Designing a minibinder against 8-oxo-dGTP diphosphatase

The target is 8-oxo-dGTP diphosphatase from Desulfonatronovibrio, or possibly one domain of it, and the starting design is a helical minibinder of 93 residues.

Target sequence: MEWIKVAAGIVVKESLVLIVKRPPGKTLAGFWEFPGGKAEPGESVENALKRELQEEISIKPVDFWLWTSIKKSYDHINAHVHFFIVNSFEGQVHSREKQELIWIHPADINEKDFLPADREILKKVVHIL

Starting design: MEEEYFKMSKEELKKILLKKLRELYKKYSDSDEDSENTRKAKRLIRYLIRQLESDDTSEYIFNVLERIKKLLSKDGEEIAKLIKIYKMFVKKQ

Predicted structure:
Amino acid sequence: MEWIKVAAGIVVKESLVLIVKRPPGKTLAGFWEFPGGKAEPGESVENALKRELQEEISIKPVDFWLWTSIKKSYDHINAHVHFFIVNSFEGQVHSREKQELIWIHPADINEKDFLPADREILKKVVHIL
Amino acid sequence: MEEEYFKMSKEELKKILLKKLRELYKKYSDSDEDSENTRKAKRLIRYLIRQLESDDTSEYIFNVLERIKKLLSKDGEEIAKLIKIYKMFVKKQ
Repeated sequence: MEWIKVAAGIVVKESLVLIVKRPPGKTLAGFWEFPGGKAEPGESVENALKRELQEEISIKPVDFWLWTSIKKSYDHINAHVHFFIVNSFEGQVHSREKQELIWIHPADINEKDFLPADREILKKVVHIL
Repeated sequence: MEEEYFKMSKEELKKILLKKLRELYKKYSDSDEDSENTRKAKRLIRYLIRQLESDDTSEYIFNVLERIKKLLSKDGEEIAKLIKIYKMFVKKQ
């Protein structure tokens, strides 16, 4: 079984991170997550990050780096999620898909409202920022 | 110099890594330099020290070291040596 490459952006502004609410119709709708998405066939995770951030929240990452990755398995889906720290970007953050967005300090995020598979990342990110 | 490190135990390599990271942290703590890059790098160095003290040898430590190298470009050769030592440390049993 091949691992699906996923890019996630931890977009930082003045010690806050941007989180988005998973839209209706998706698995785990209503949970908060870092913005991102699956890489397309032949697309690097770095390019997937750039494309997803532009498509979802209208920004172009400028100073960013791969921090860590995790492998998550569901019954029939294996995802390898690559978390990038995005320290600067061009553009103004706004939802292109009418999803909820908030800027919040990572320590203030209610873990139970955050995507279960990514809660470990949430706990660790406060030490990097 | 690589031959000396190759003969060392995992614990000896860990002590060298911590010593070098603590020295690097002190260098920028004693400096009047207060740039955004310096502040970010010091935070990451402190993070690495904490992870090594708890025996965390995850893949992400390479990513953090590479980021520190970029932030502290004038220490690039020294940090490249840290990365080589960390590679040896990870391979030790």

The binder sits with helices 3 and 4 against the target. Helix 3 meets the target's C-terminal His127, Ile128 and Leu129 and reaches Trp65, while helix 4 lies along the target strand from Asp63 to Thr68. All structures and effects here are computed, and none has been confirmed by experiment. Each step makes replacements in the incumbent, the best design so far, and is compared with it. Replaced residues are always the binder's, and their contact partners are the target's.

Step 1. Tyr47, which rests against the target's His127 and Ile128, goes to Ile. The predicted effect is strongly negative. The variant has no reliable placement, so its contacts cannot be read. A short, branched side chain probably cannot cover the surface that the ring does.

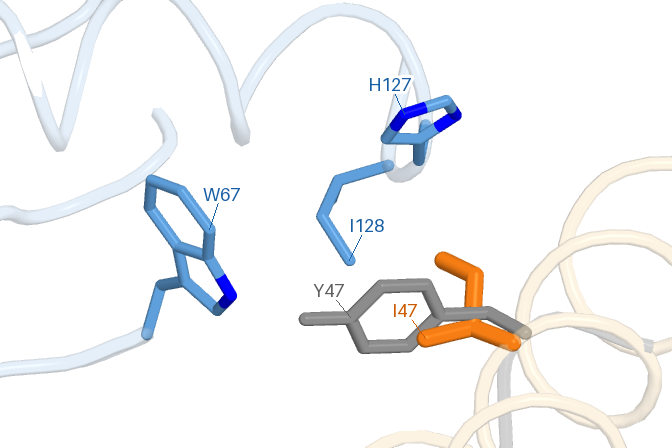
Tyr47 to Ile, overlaid on the incumbent's pose near target Trp67, His127 and Ile128, with the old side chain gray, the new one orange and target residues blue. The close-ups each come from a single predicted structure, whose polar contacts are dashed; the text counts only contacts that most of the models share.

Step 2. Asn63 to Val replaces a helix 4 residue that touches the target's Leu66 and Trp67 and hydrogen-bonds to the Trp67 backbone. Predicted affinity is far lower, and the binding mode becomes uncertain. Valine's side chain cannot make that bond, which may leave a polar backbone group unsatisfied.

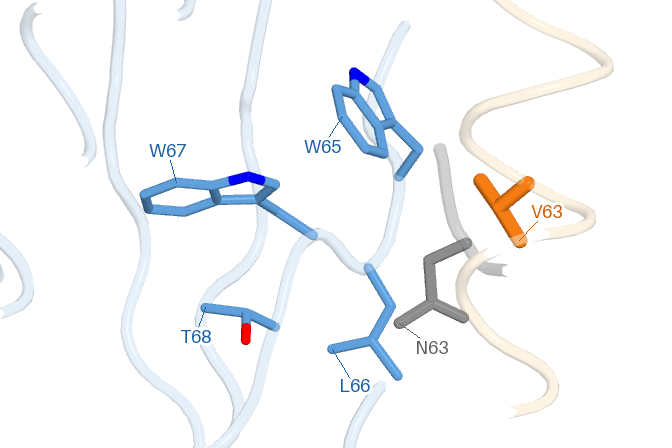
Asn63 to Val, beside target Trp65, Leu66, Trp67 and Thr68.

Step 3. Leu44 to Phe comes with Tyr47 to Lys. The leucine contacts the target's Trp65 and Ile128, and the tyrosine His127 and Ile128. The pair ranks much lower and finds no dependable pose. Crowding at 44 or loss of the ring at 47 could be responsible.

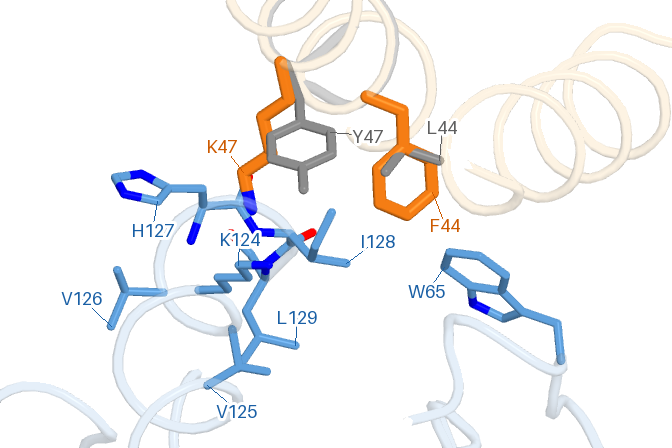
Tyr47 to Lys and Leu44 to Phe, overlaid on the incumbent's pose near target Trp65, His127 and Ile128.

Step 4. The replacements are Arg43 to Tyr, Arg50 to Gln, Tyr60 to Asp and Arg67 to Val. On the target, Arg43 hydrogen-bonds to the Leu129 backbone and Arg50 to His127, Tyr60 touches Thr68, and Arg67 forms a salt bridge with Asp63 while lying against Trp65. The variant is predicted to bind far worse. Its position is unresolved, and no single replacement can be blamed.

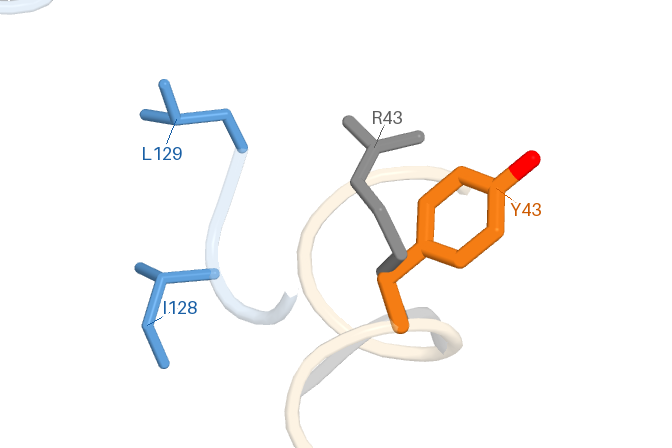
Arg43 to Tyr, overlaid on the incumbent's pose near target Ile128 and Leu129.

Step 5. Leu44 to Phe, Tyr60 to Gln, Asn63 to His and Arg67 to Lys alter residues that together cover the target's Asp63, Trp65 through Thr68, and Ile128. The predicted effect is negative, with no trustworthy pose. Lysine keeps the charge at 67, but the accompanying changes hide whether that suffices.

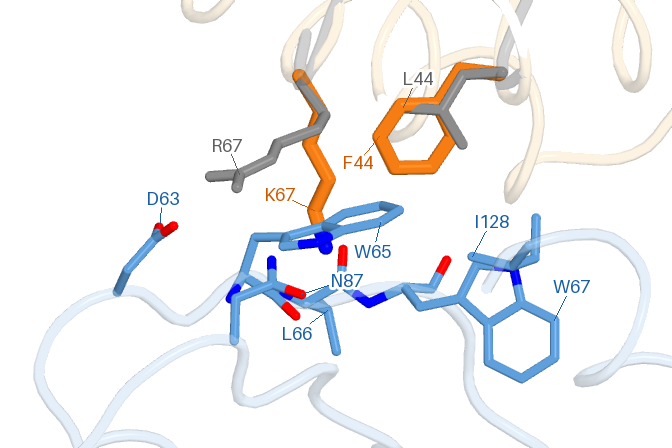
Leu44 to Phe and Arg67 to Lys, overlaid on the incumbent's pose near target Asp63, Trp65 and Ile128.

Step 6. Arg43 to Leu, Arg50 to Gln, Tyr60 to Gln and Asn63 to Tyr change the residues facing the target's Leu129, His127, Thr68 and Trp67, respectively. This design ranks far lower and cannot be placed with confidence. Removing the side chains that bond to the target's backbone is a plausible cause.

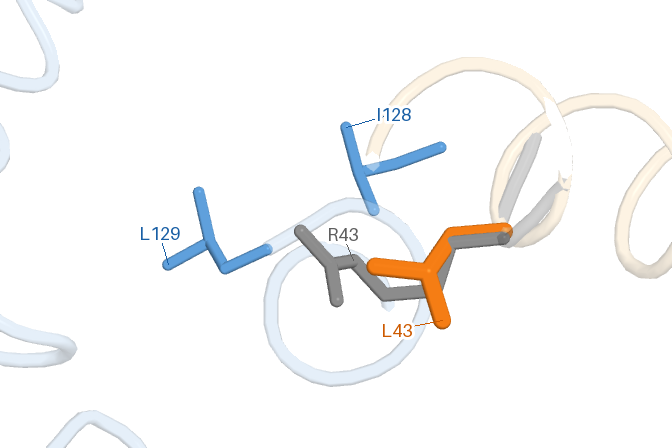
Arg43 to Leu, overlaid on the incumbent's pose near target Ile128 and Leu129.

Step 7. Arg67 to Met is made alone, at the residue that pairs with the target's Asp63 and leans on Trp65. Predicted affinity is much lower, and no clear pose emerges. Methionine is long and flexible but uncharged, suggesting that nonpolar contact cannot substitute for the salt bridge.

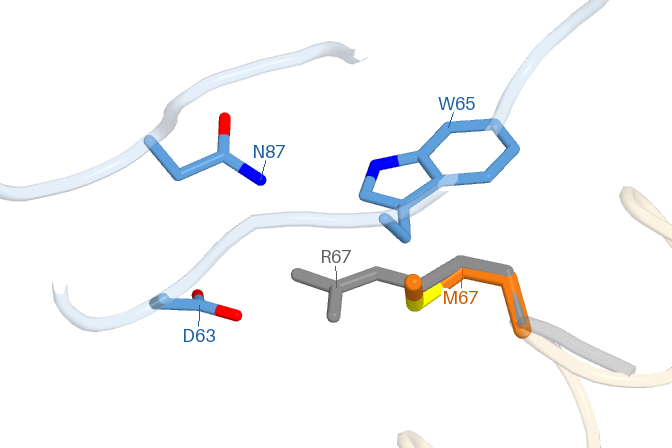
Arg67 to Met, overlaid on the incumbent's pose near target Asp63, Trp65 and Asn87.

Step 8. Tyr47 to Val and Arg67 to Ser shorten the side chains that meet the target's His127 and Ile128 on one side and Asp63 and Trp65 on the other. The predicted effect is strongly negative. The docking is uncertain, plausibly because both ring and charge are gone.

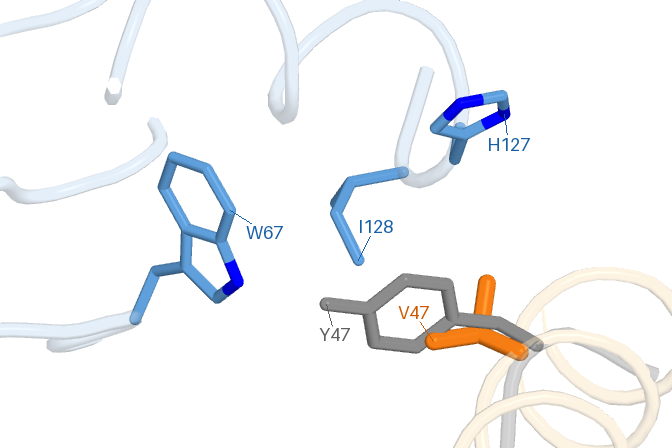
Tyr47 to Val, overlaid on the incumbent's pose near target Trp67, His127 and Ile128.

Step 9. Tyr60, in contact with the target's Thr68, goes to Met. The variant is predicted to bind better and becomes the incumbent. Met60 keeps Thr68 and also reaches Trp67, although the binder's Arg50 loses its hydrogen bond to the target's His127. A flexible chain may fit beside the tryptophan more easily than a rigid ring.

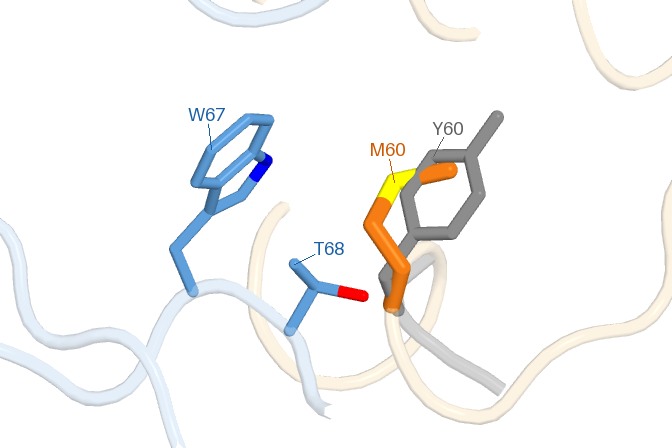
Tyr60 to Met, beside target Trp67 and Thr68.

Step 10. Arg67 to Met is tried in the Met60 background, where the arginine still engages the target's Asp63 and Trp65. It ranks far lower, without a settled pose. The change at 60 apparently does not make the salt bridge dispensable.

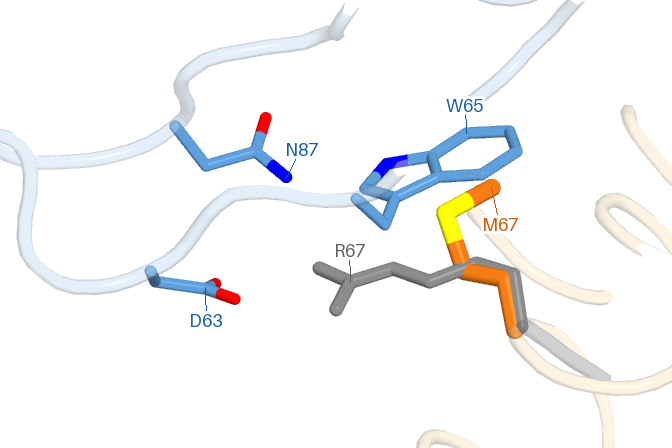
Arg67 to Met, overlaid on the incumbent's pose near target Asp63, Trp65 and Asn87.

Step 11. Lys40 to Phe changes a helix 3 residue that grazes the target's Asn87, and Arg67 to Leu changes the partner of Asp63 and Trp65. Predicted affinity is far lower, with the placement in doubt. Losing the charge at 67 could account for this, so little can be said about Phe40.

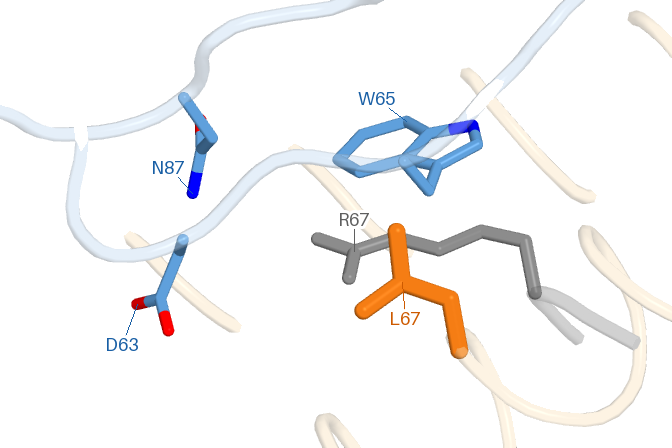
Arg67 to Leu, beside target Asp63, Trp65 and Asn87.

Step 12. Arg43 to Asn, Leu44 to Phe, Tyr47 to Asn and Glu59 to Arg are combined. The helix 3 residues cover the target's His127 through Leu129, while Glu59 only brushes Ser69. The design is predicted to bind much worse and has no convincing pose. Disruption of the hold on the target's C-terminal end is a likely reason.

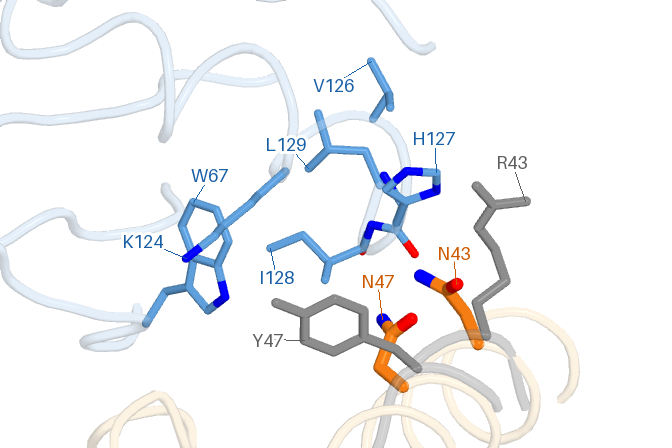
Tyr47 to Asn and Arg43 to Asn, overlaid on the incumbent's pose near target His127, Ile128 and Leu129.

Step 13. Asn63 to His is made alone, where the asparagine meets the target's Leu66 and bonds to the Trp67 backbone. The predicted effect is strongly negative, and the pose is unreliable. Histidine can form hydrogen bonds, so this result and that for valine suggest the site needs asparagine's particular size and geometry.

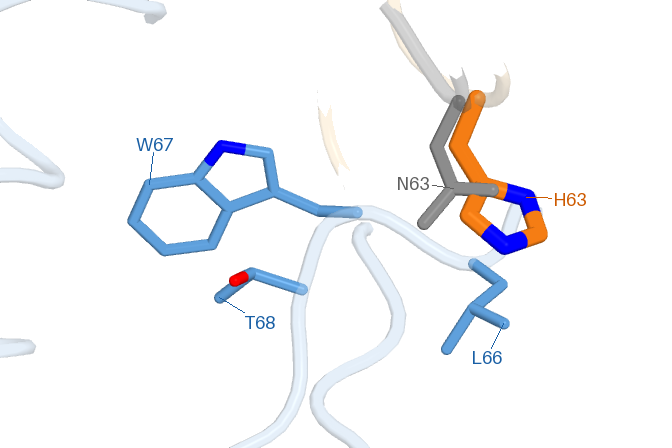
Asn63 to His, overlaid on the incumbent's pose near target Leu66, Trp67 and Thr68.

Step 14. Lys40 to Gln comes with Gln51 to Glu. The lysine grazes the target's Asn87, and the glutamine has no lasting contact. Predicted affinity is higher, and both replacements are carried forward. Gln40 brushes Trp65 and Asn87, while Glu51 has no steady partner. Elsewhere, the binder's Leu44 regains contact with the target's Trp65, and Glu59 hydrogen-bonds to Ser69. These indirect gains may help, but the replaced residues' own contacts do not explain the result.

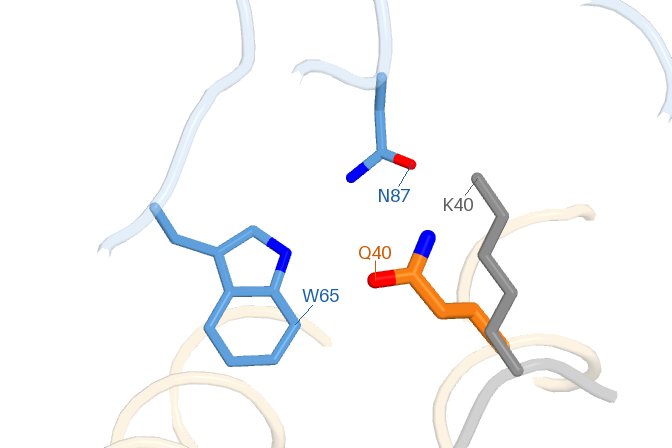
Lys40 to Gln, beside target Trp65 and Asn87.

Step 15. The replacements are Arg50 to Glu, Met60 to Ala, Val64 to Thr and Tyr86 to Leu. In this incumbent Arg50 again bonds to the target's His127, Met60 touches Trp67 and Thr68, Val64 touches Trp65, and Tyr86 in helix 5 has no steady partner. The set ranks higher and becomes the incumbent. Ala60 keeps Trp67, Glu50 and Thr64 make only glancing contacts, and Leu86 stays clear. The binder's Tyr47 trades the target's His127 for a hydrogen bond to Trp67, and Glu59 settles against Thr68. A smaller residue at 60 may permit this rearrangement, though this step cannot assign the credit.

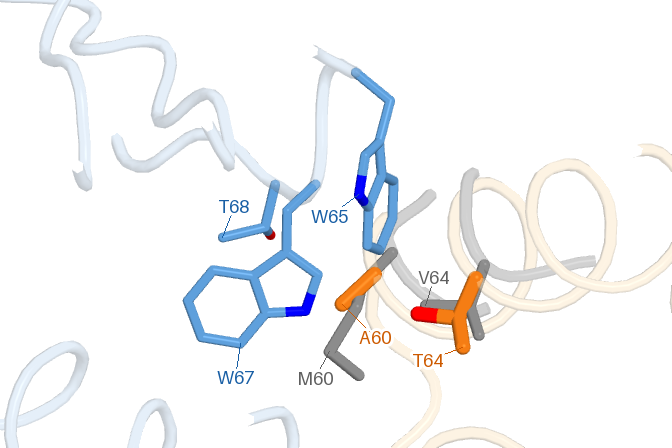
Met60 to Ala and Val64 to Thr, beside target Trp65, Trp67 and Thr68.

Step 16. Leu21 to Ala changes a helix 2 residue with no regular target contact, and Leu44 to Met changes one touching the target's Trp65 and Ile128. The variant is predicted to bind far worse. Met44 keeps Trp65 but loses Ile128, and the binder's Tyr47 loses its bond to the target's Trp67. Methionine may fit poorly, or Ala21 may loosen the binder's fold.

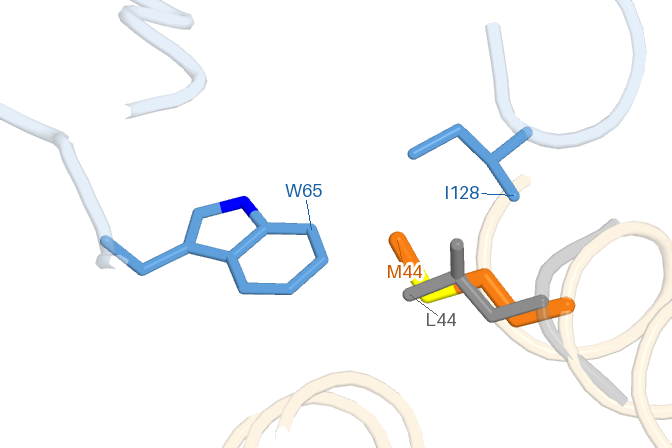
Leu44 to Met, beside target Trp65 and Ile128.

Step 17. Glu51, which now forms a salt bridge with the target's Lys124, goes to Trp. The predicted effect is negative. Trp51 lies against the target's Trp67, while the binder's Tyr47 gives up its bond there and returns to His127. The new aromatic contact seems not to repay the lost polar interactions.

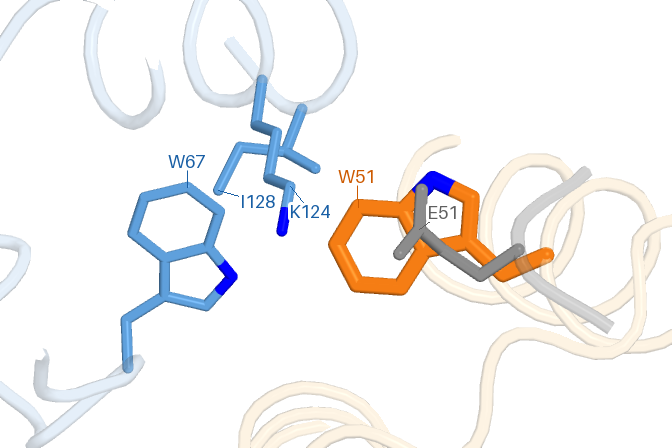
Glu51 to Trp, beside target Trp67, Lys124 and Ile128.

Step 18. Arg43 to Ile, Leu44 to Thr, Tyr47 to Met and Glu59 to Ala are made together. The original residues hydrogen-bond to the target's Leu129, Trp67 and Ser69 and cover Trp65, Thr68 and Ile128. Predicted affinity is much lower, and no credible pose remains. The combined loss of polar bonds and nonpolar cover is probably too great.

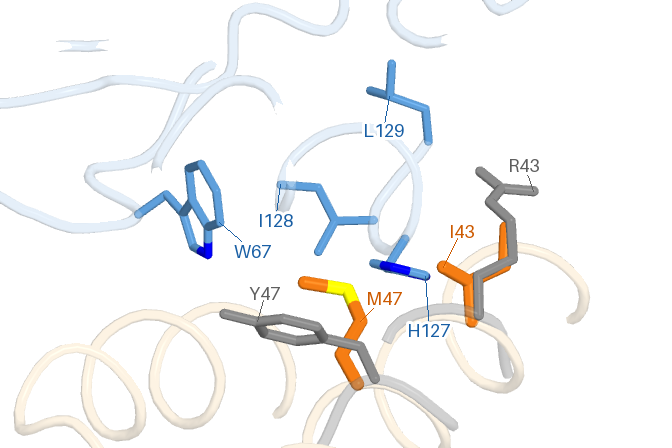
Tyr47 to Met and Arg43 to Ile, overlaid on the incumbent's pose near target Trp67, Ile128 and Leu129.

Step 19. Ala60, which sits against the target's Trp67, goes to Met. The variant ranks lower. Met60 reaches Trp67, Thr68 and Lys124, but the binder's Tyr47 loses its hydrogen bond to Trp67. Methionine beats tyrosine in step 9 yet trails alanine here, suggesting that leaving room matters more than adding contacts.

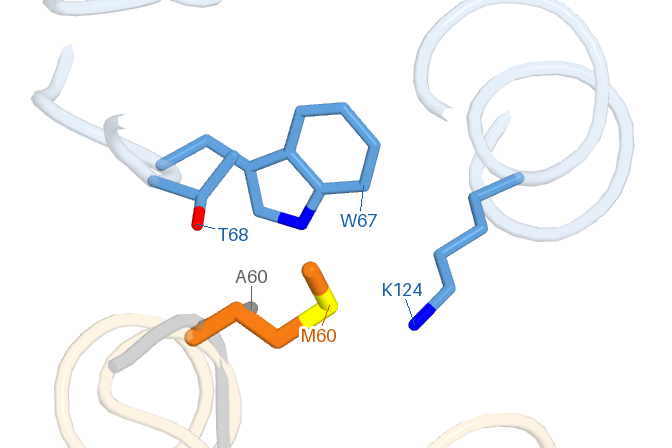
Ala60 to Met, beside target Trp67, Thr68 and Lys124.

The best design overall comes from step 15. It carries Lys40 to Gln, Arg50 to Glu, Gln51 to Glu, Tyr60 to Ala, Val64 to Thr and Tyr86 to Leu, and it ranks far higher than the start, with a confidently predicted interface.

Final design: MEEEYFKMSKEELKKILLKKLRELYKKYSDSDEDSENTRQAKRLIRYLIEELESDDTSEAIFNTLERIKKLLSKDGEEIAKLIKILKMFVKKQ

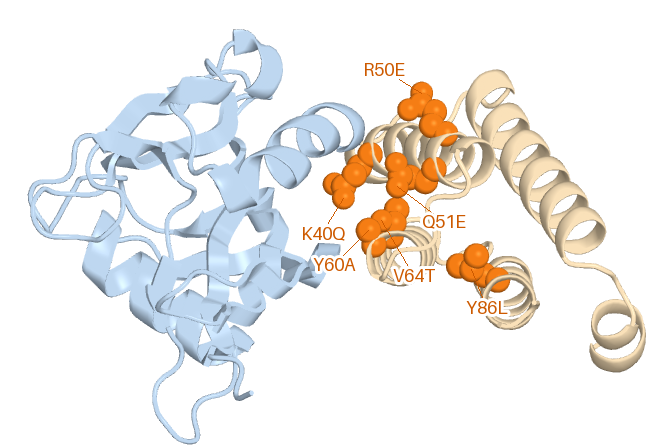
The final complex, with the target pale blue, the binder pale orange and side chains that differ from the start as orange spheres.

The predictions favor a binder that covers the target's Trp65, Trp67 and Ile128 and surrounds them with well-placed polar bonds. Single replacements give the clearest support for Tyr47 against Ile128 and Trp67, Asn63 at the Trp67 backbone, and Arg67 opposite Asp63. They also favor a small residue at 60 and an acid at 51, which joins the binder's Asp56 in pairing with the target's Lys124. The binder's Leu44 against Trp65 and Ile128, Arg43 at the Leu129 backbone and Glu59 at Ser69 look worth keeping, though they are changed only in combinations. The predictions disfavor losing the ring at 47, the amide at 63 or the charge at 67, and adding bulk at 51 or 60 that disturbs the bond between the binder's Tyr47 and the target's Trp67.